Engineer: The target is an antitoxin Xre/MbcA/ParS-like toxin-binding domain-containing protein from Burkholderiaceae: MTSSDVNPLDTLASDACDLYTALQDTGHRAMDALRAMDPEVVEELLATFESEDRAAGWLISRTIGFGGHSALDLLAQRKREQVMDVIHHLRYGFCA

The starting antibody Fv, numbered sequentially along each chain, is: VH: EVQLQQSGAELVKPGASVKLSCTASGFTITDDFMHWVKQRPEQGLEWIGRIDAEDGDTKYDPKFQGKATITADTSSNTAYLQLSSLTSEDTAVYYCARLRGMLYWGQGTTLTVSS VL: DIVLTQSQKFMSTSVGDRVSVTCKASQNIRKFLAWYQQKPGQSPKALIYSATSRYSGVPDRFTGSGSGTDFTLTISNVQSEDLAEYFCQQDKNAIKTFGGGTKLEIK

Modelled complex:
């Protein structure tokens, strides 16, 4: 209510929310960059997640299958095929 | 074993509603999308829609928007298809399915809409 | 809205023959196409994913080919148990569509 009742947890929660938003925005910027650099990856992501927002979020999420790294980290390291293998596993399972 | 077990045949009157069920065993319905497909006699397959049971997100073919409502109950591992304002055009076999990964189709539920 | 057209509704062949079922997409769907088999009185069964890849347990005589807009399912050395209806399905976007089906009869 009043600005004189600043709770340090309120400020930290607001900071965390801003960081989550910035991370999601980074995911969307990564999607835009991939659309220019490697449109096949974007097509695979959108076919799998059926949402720009979900694909963007997946790119920046830490994934156990990537040793706790994100797909974006692996793409930046030029490990495209590792990322594509996981995308195909999510979509086709063990039949591929 | 992995199975999709669908509810039994339905005979209903025009104007009514019906709710068909599809219970999964051997996997969890939140593992991937659950789809519903309509097949009329001597006709092909028509995709109705799908649900992501994890967050309840749905997508429908526009021709089924307002006709079909797909829901899921994760505690019973069951997906549902509700069809409203039934007409003779809704007489069909309805399948639930996974259309990706380890592919599974239910056995189908025959719905007959007749006066 | 992606329309899939299977121009042949019925085809007739003999055991040992080679037959091809075609599917044309209304727009470029790259490799996002699947093929299904539905035998009389049964639910559909997947044969091919990603235009060319066979599901586990599908015999080698079933071959998917094509990309973009023109796709083909080829059955070589046709067997009597291949009596079925065959459907293509696009997997490019959230709204899925099926082809109208091709019924294969074995003489």
């Amino acid at each position: 209510m009043t600005s004189s009742d600043v709770n340090p947890l309120d400020t930290l929660a607001s900071d965390a929310c801003d960081l989550y938003t910035a991370l999601q925005d980074t995911g969307h910027r990564a999607m835009d960059a991939l659309r220019a650099m490697d449109p096949e990856v974007v097509e695979e992501l959108l076919a799998t997640f059926e949402s720009e927002d979900r694909a963007a979020g997946w790119l920046i999420s830490r994934t156990i299958g990537f040793g706790g790294h994100s797909a974006l980290d692996l793409l930046a390291q030029r490990k495209r095929e590792q990322v594509m293998d996981v995308i195909h596993h999510l979509r086709y399972g063990f039949c591929a | 074993e992995v199975q999709l077990q669908q509810s039994g045949a339905e005979l209903v009157k025009p104007g009514a509603s019906v709710k068909l069920s599809c219970t999964a065993s051997g996997f969890t319905i939140t593992d991937d999308f659950m789809h519903w497909v309509k097949q009329r006699p001597e006709q092909g397959l028509e995709w109705i829609g799908r649900i992501d049971a994890e967050d309840g997100d749905t997508k429908y073919d526009p021709k089924f928007q307002g006709k079909a409502t797909i829901t899921a109950d994760t505690s019973s591992n069951t997906a549902y298809l509700q069809l409203s304002s039934l007409t003779s055009e809704d007489t069909a076999v309805y399948y639930c399915a996974r259309l990706r990964g380890m592919l599974y189709w239910g056995q189908g539920t025959t719905l007959t809409v007749s006066s | 809205d992606i329309v899939l057209t299977q121009s042949q509704k019925f085809m007739s062949t003999s055991v040992g023959d080679r037959v091809s079922v075609t599917c044309k997409a209304s727009q470029n769907i790259r490799k996002f196409l699947a093929w299904y088999q539905q035998k009389p009185g049964q639910s559909p069964k997947a044969l091919i994913y990603s235009a060319t890849s066979r599901y586990s347990g599908v015999p080698d005589r079933f071959t998917g080919s094509g990309s973009g807009t023109d796709f083909t399912l080829t059955i070589s050395n046709v067997q009597s148990e291949d009596l079925a209806e065959y459907f293509c399905q696009q997997d490019k976007n959230a709204i899925k569509t099926f082809g109208g089906g091709t019924k294969l009869e074995i003489k």

Analyst: Every structure and every verdict on binding here comes from computation rather than measurement.

Engineer: Categorise heavy F33P/light Y55D: is it predicted to be affinity-enhancing, affinity-reducing or affinity-neutral?

Analyst: Affinity-reducing, by prediction. It removes aromatic rings from CDR-H1 and CDR-L2. Neither this variant nor the starting design is placed reliably on the target, so contacts cannot explain the result. The starting design remains our template, the best so far.

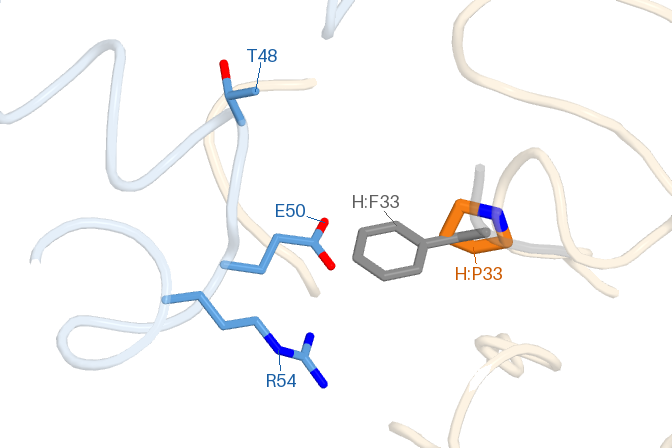
Heavy F33P near target T48, E50 and R54, with the old side chain gray, the new one orange and target residues blue. Only one of the repeated predictions is pictured each time, with dashes for its possible hydrogen bonds; the text counts only contacts that most of the models share.

Engineer: Could you help me understand how light K96S affects recognition of the target?

Analyst: Predicted recognition suffers. Serine removes a long, positive side chain from CDR-L3. That charge may matter, but the pose is uncertain with either residue.

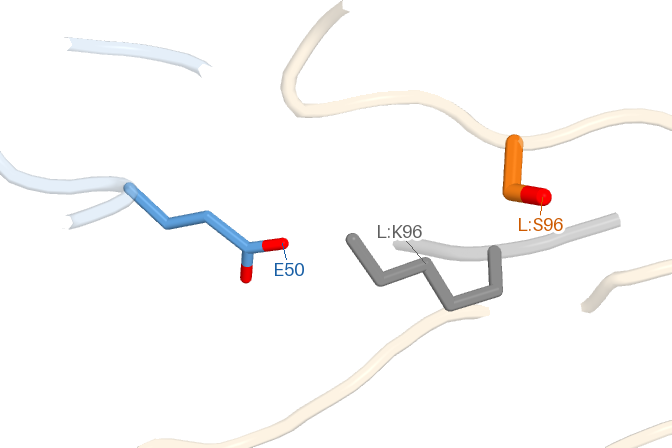
Light K96S near target E50.

Engineer: Does heavy R50N leave binding intact?

Analyst: No, it is predicted to impair binding. CDR-H2 trades a positive arginine for a shorter, neutral amide, again without a dependable structure to show why that hurts.

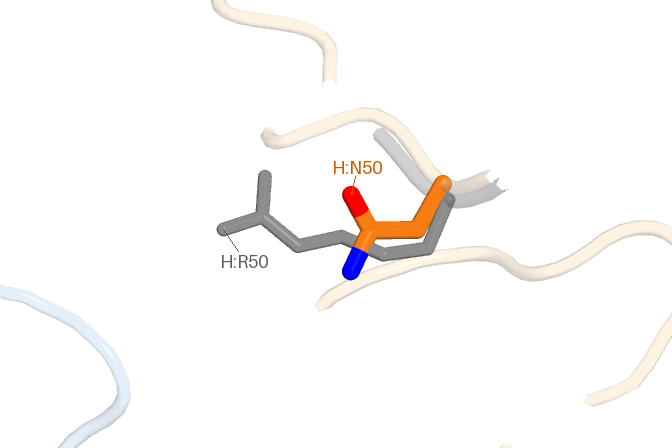
Heavy R50N, with the old binder laid onto the new pose and no target residue near enough to draw.

Engineer: Would swapping the template for the light K31P variant improve our hit?

Analyst: No, it is a computed setback. Proline removes a charge and constrains the CDR-L1 backbone, but the placement is too uncertain to blame either effect.

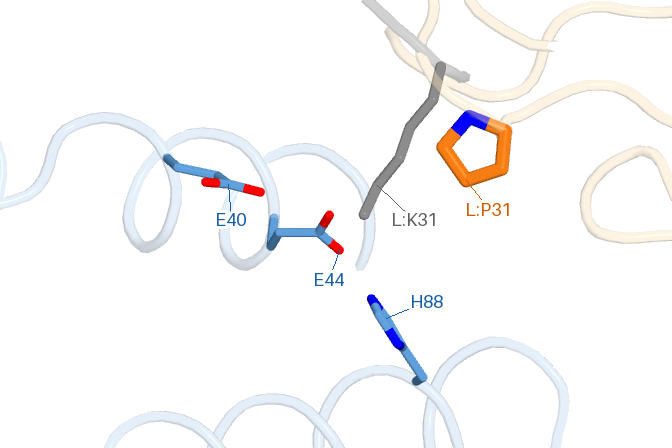
Light K31P near target E40, E44 and H88.

Engineer: Which category does heavy D52Y fall into?

Analyst: Affinity-enhancing, in the prediction. A credible pose emerges, with the new CDR-H2 tyrosine lying against target R54. An aromatic face suits arginine's flat, charged end, which may help settle the complex. This variant becomes the template.

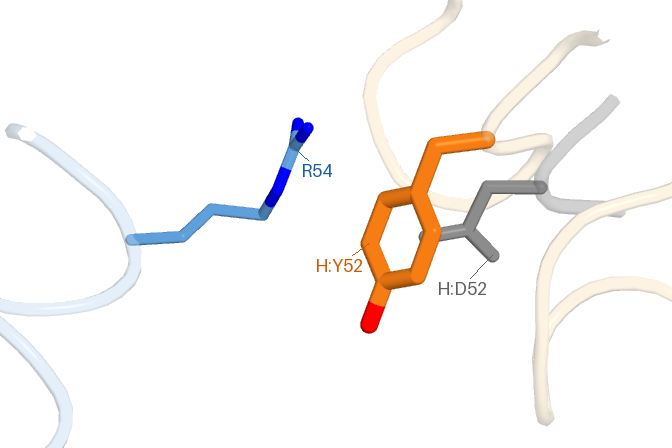
Heavy D52Y near target R54.

Engineer: What does light S50V/Y55F do to recognition?

Analyst: Modelled recognition suffers. In the template's CDR-L2, S50 grazes target Y92 and Y55 rests on target A96. Both substitutions remove a hydroxyl, and the pose becomes unreliable. This pair alone cannot show which is responsible.

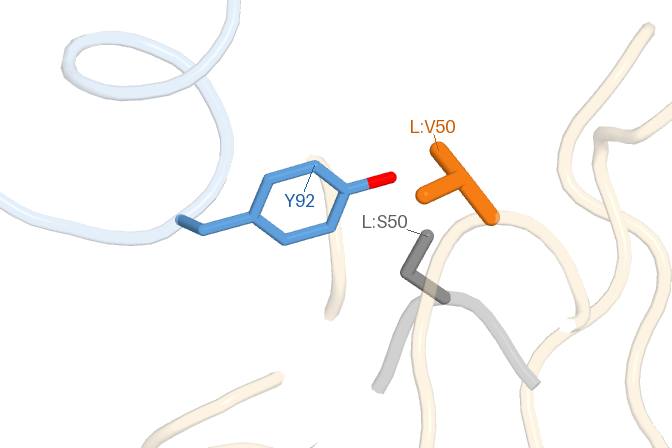
Light S50V near target Y92.

Engineer: Does binding survive heavy R50K/light K96N?

Analyst: It is predicted to be impaired. Heavy R50 and light K96 both form salt bridges with target E50, although the arginine also sits near the like charge of target R54. Lysine keeps the heavy chain's charge with different geometry, while asparagine removes the light chain's. The pose is no longer trustworthy, perhaps because the pairing around target E50 is disturbed.

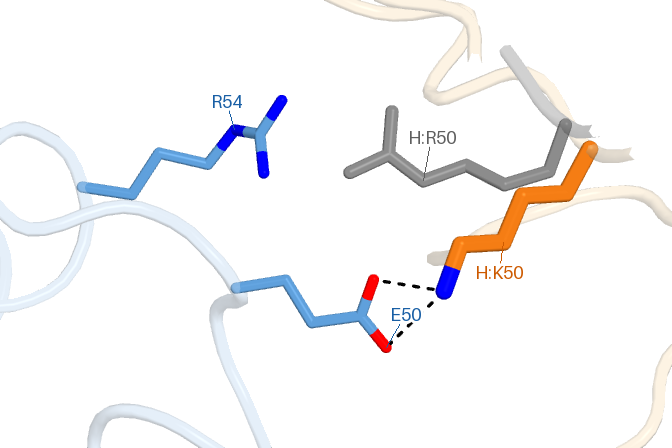
Heavy R50K near target E50 and R54.

Engineer: Would heavy F33Y/G101E be an improvement on the template?

Analyst: No, the prediction is a setback, with no clear placement. Heavy F33 lies against target E50, while G101 in CDR-H3 skims target R91, Y92 and G93. Glutamate may crowd a spot that suits glycine, though the tyrosine's added hydroxyl could also contribute.

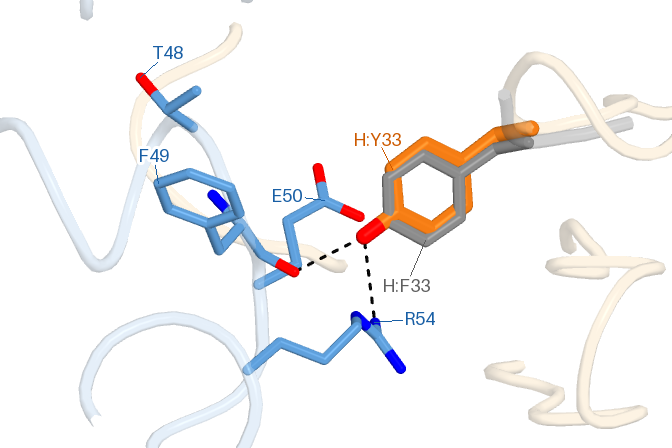
Heavy F33Y near target T48, F49, E50 and R54.

Engineer: How would you categorise heavy F33R/light K92N?

Analyst: As affinity-reducing in the model. Heavy F33 gives up the ring that meets target E50, and light K92 in CDR-L3, which brushes target E43 and A47, gives up its charge. Arginine might seem a natural partner for glutamate, yet no convincing pose results. The two effects cannot be separated.

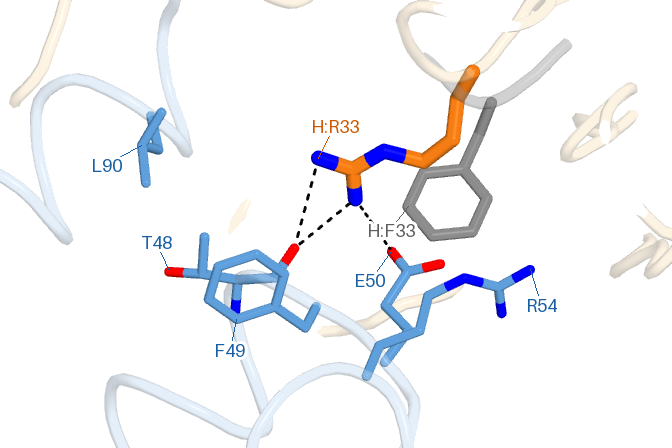
Heavy F33R near target T48, F49, E50, R54 and L90.

Engineer: Can you explain the effect of heavy D57Q/light D91Q on recognition?

Analyst: Predicted recognition suffers badly. Heavy D57 in CDR-H2 forms a salt bridge with target R54, and light D91 in CDR-L3 forms one with target R91. Neutral glutamines can make neither, and the pose loses definition. Removing light D91's charge should ease its repulsion with target E50, but any such benefit appears outweighed.

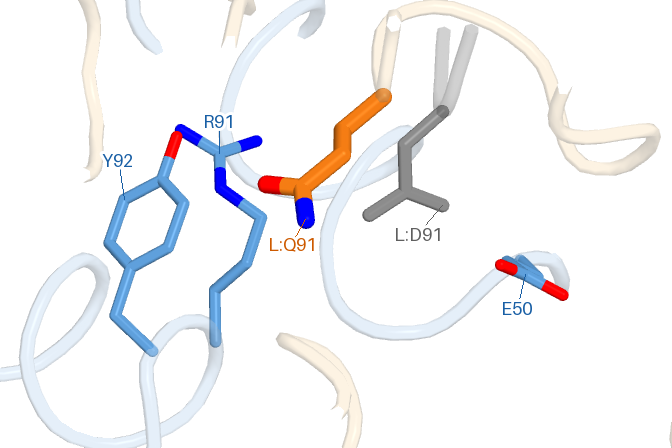
Light D91Q near target E50, R91 and Y92.

Engineer: Is binding preserved with heavy D57W/light Y55F?

Analyst: Yes, and it is predicted to improve. Heavy W57 exchanges the salt bridge to target R54 for broad contact with target E50, S51 and R54. Light F55 leaves target A96 and only lightly meets target Y92 and C95.

Elsewhere, heavy L99 settles against target Y92, and heavy R50 is no longer close to the like charge of target R54. Heavy Y52 loses its contact with that arginine, and heavy R100 loses a hydrogen bond to the target A47 backbone. The tryptophan's large surface is a plausible cause of the gain, though it is not isolated. Both substitutions enter the template.

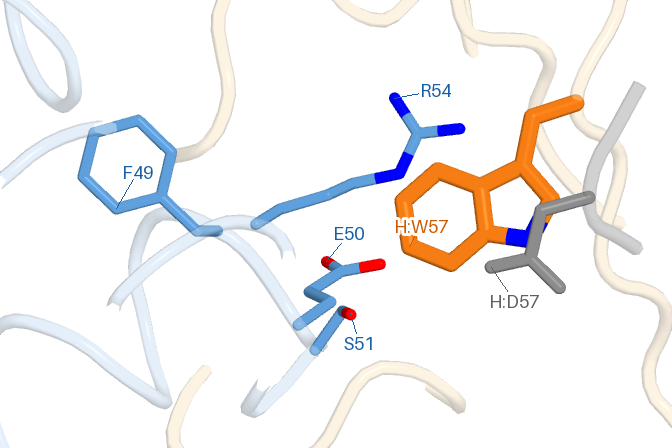
Heavy D57W near target F49, E50, S51 and R54.

Engineer: Would moving to heavy L103F/light A94G improve our hit?

Analyst: No, it is a large predicted setback, and the placement becomes doubtful. Heavy L103 in CDR-H3 sits against target Y92, and light A94 in CDR-L3 against target E50. Phenylalanine may be too bulky, while glycine removes a contacting methyl and loosens the loop. Either could contribute.

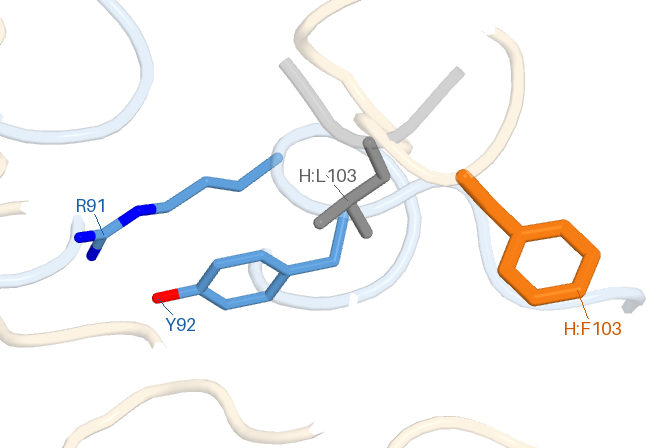
Heavy L103F near target R91 and Y92.

Engineer: Where does heavy R100K fall among the affinity categories?

Analyst: It is computed to be affinity-reducing. This CDR-H3 arginine hydrogen-bonds to the target T48 backbone and presses against target T48, F49, L90 and R91. Lysine keeps the contacts with T48 and R91 but loses the rest, including the hydrogen bond. Since the charge is unchanged, arginine's reach and broad hydrogen-bonding tip probably matter.

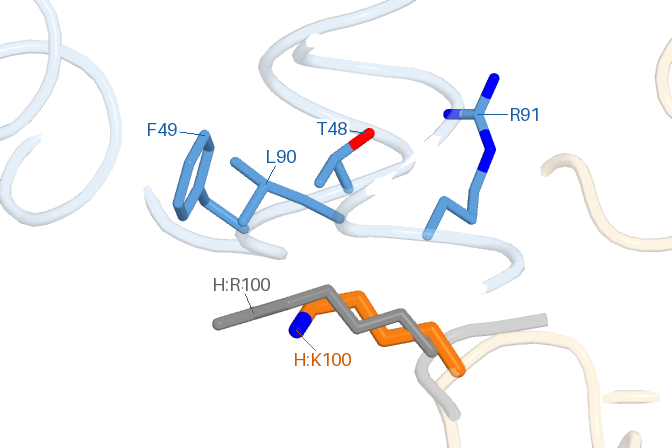
Heavy R100K near target T48, F49, L90 and R91.

Engineer: How does light S50V on its own affect recognition?

Analyst: Recognition is expected to suffer. In the current template, light S50 hydrogen-bonds to target Y92. Valine still touches that tyrosine but cannot make the bond, which suggests that nonpolar contact is an inadequate replacement here.

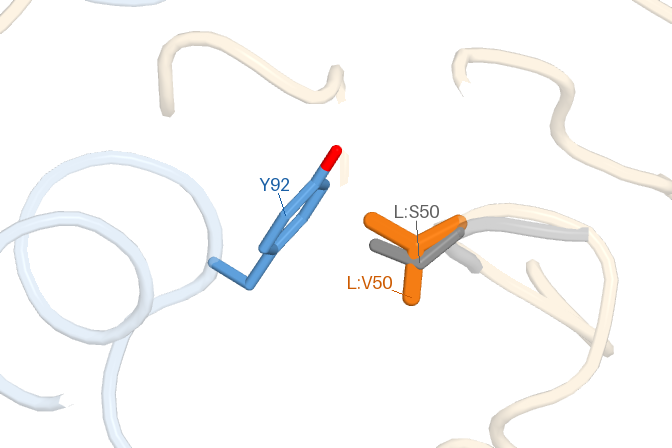
Light S50V near target Y92.

Engineer: Does light R30T/Y49S leave binding intact?

Analyst: No, predicted binding is severely impaired. R30 in CDR-L1 forms salt bridges with target E40, E43 and E44, while the framework residue Y49 lies against target Y92 and C95. Threonine cannot balance that acidic patch, and serine lacks the ring's surface. No reliable pose remains, and how the loss divides between them is unknown.

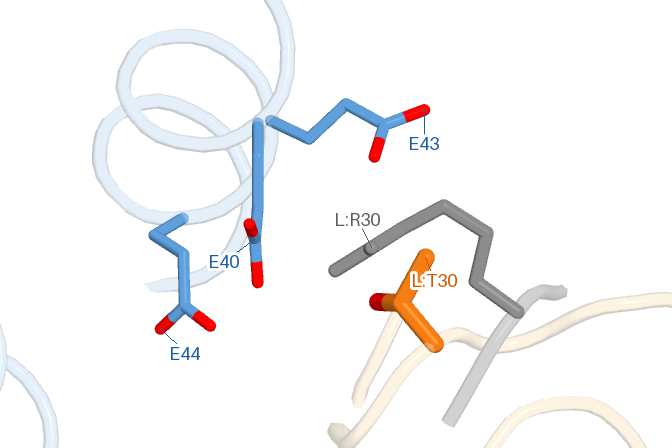
Light R30T near target E40, E43 and E44.

Engineer: Would replacing the template with light S50R/F55L improve our hit?

Analyst: Yes, it is a predicted improvement. Where light S50 hydrogen-bonds to target Y92, arginine forms a salt bridge with target E44, hydrogen-bonds to target H88 and lies along both H88 and Y92. Light L55 has no consistent target contact, replacing the phenylalanine's faint ones with Y92 and C95. The long, polar arginine looks the likelier contributor, but the pair is only assessed together. Both are carried forward.

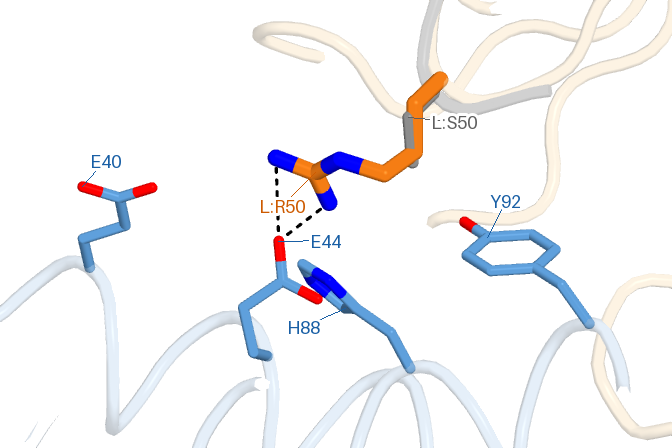
Light S50R near target E40, E44, H88 and Y92.

Engineer: Which design is best overall?

Analyst: That last variant, carrying heavy D52Y/D57W and light S50R/Y55L relative to the start. Its predicted binding is far better than the starting design's, though confidence in the interface is only moderate. Its sequence is: VH: EVQLQQSGAELVKPGASVKLSCTASGFTITDDFMHWVKQRPEQGLEWIGRIYAEDGWTKYDPKFQGKATITADTSSNTAYLQLSSLTSEDTAVYYCARLRGMLYWGQGTTLTVSS VL: DIVLTQSQKFMSTSVGDRVSVTCKASQNIRKFLAWYQQKPGQSPKALIYRATSRLSGVPDRFTGSGSGTDFTLTISNVQSEDLAEYFCQQDKNAIKTFGGGTKLEIK

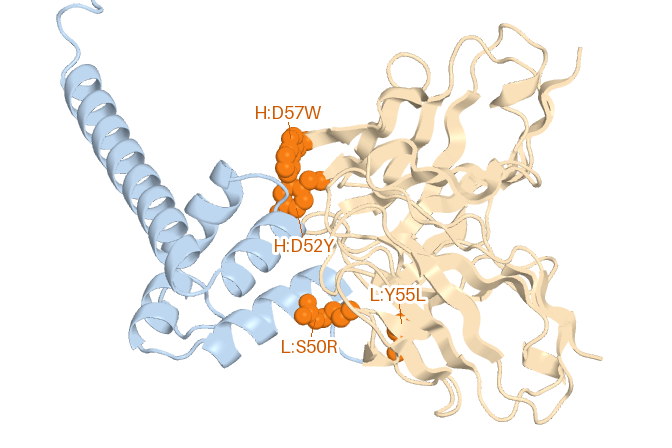
The whole final complex, with the target pale blue, the binder pale orange and side chains that differ from the start as orange spheres.

Engineer: What does this target want from a binder?

Analyst: The predictions favor positive side chains facing its glutamates: heavy R50 and light K96 at target E50, light R30 and K92 at target E43, and light R50 at target E44. Its arginines take aspartates, with heavy D55 at target R54 and light D91 at target R91. Heavy R100 adds a hydrogen bond to the target T48 backbone, and heavy G101 bonds backbone to backbone with target R91.

Around these, they favor close-fitting aromatic and nonpolar groups. Heavy W57 covers target E50, S51 and R54, with heavy F33 and light A94 also against E50. Light F32 spans target E43, E44, A47 and R91, while heavy L99, heavy L103 and light Y49 surround target Y92.

The clearest things to avoid are lysine at heavy 100, valine at light 50, and losing the positive residue at heavy 50 or light 96. Paired substitutions also argue, less directly, against neutralising light R30 or D91, shrinking light Y49 or A94, replacing heavy F33, and adding bulk at heavy 101 or 103.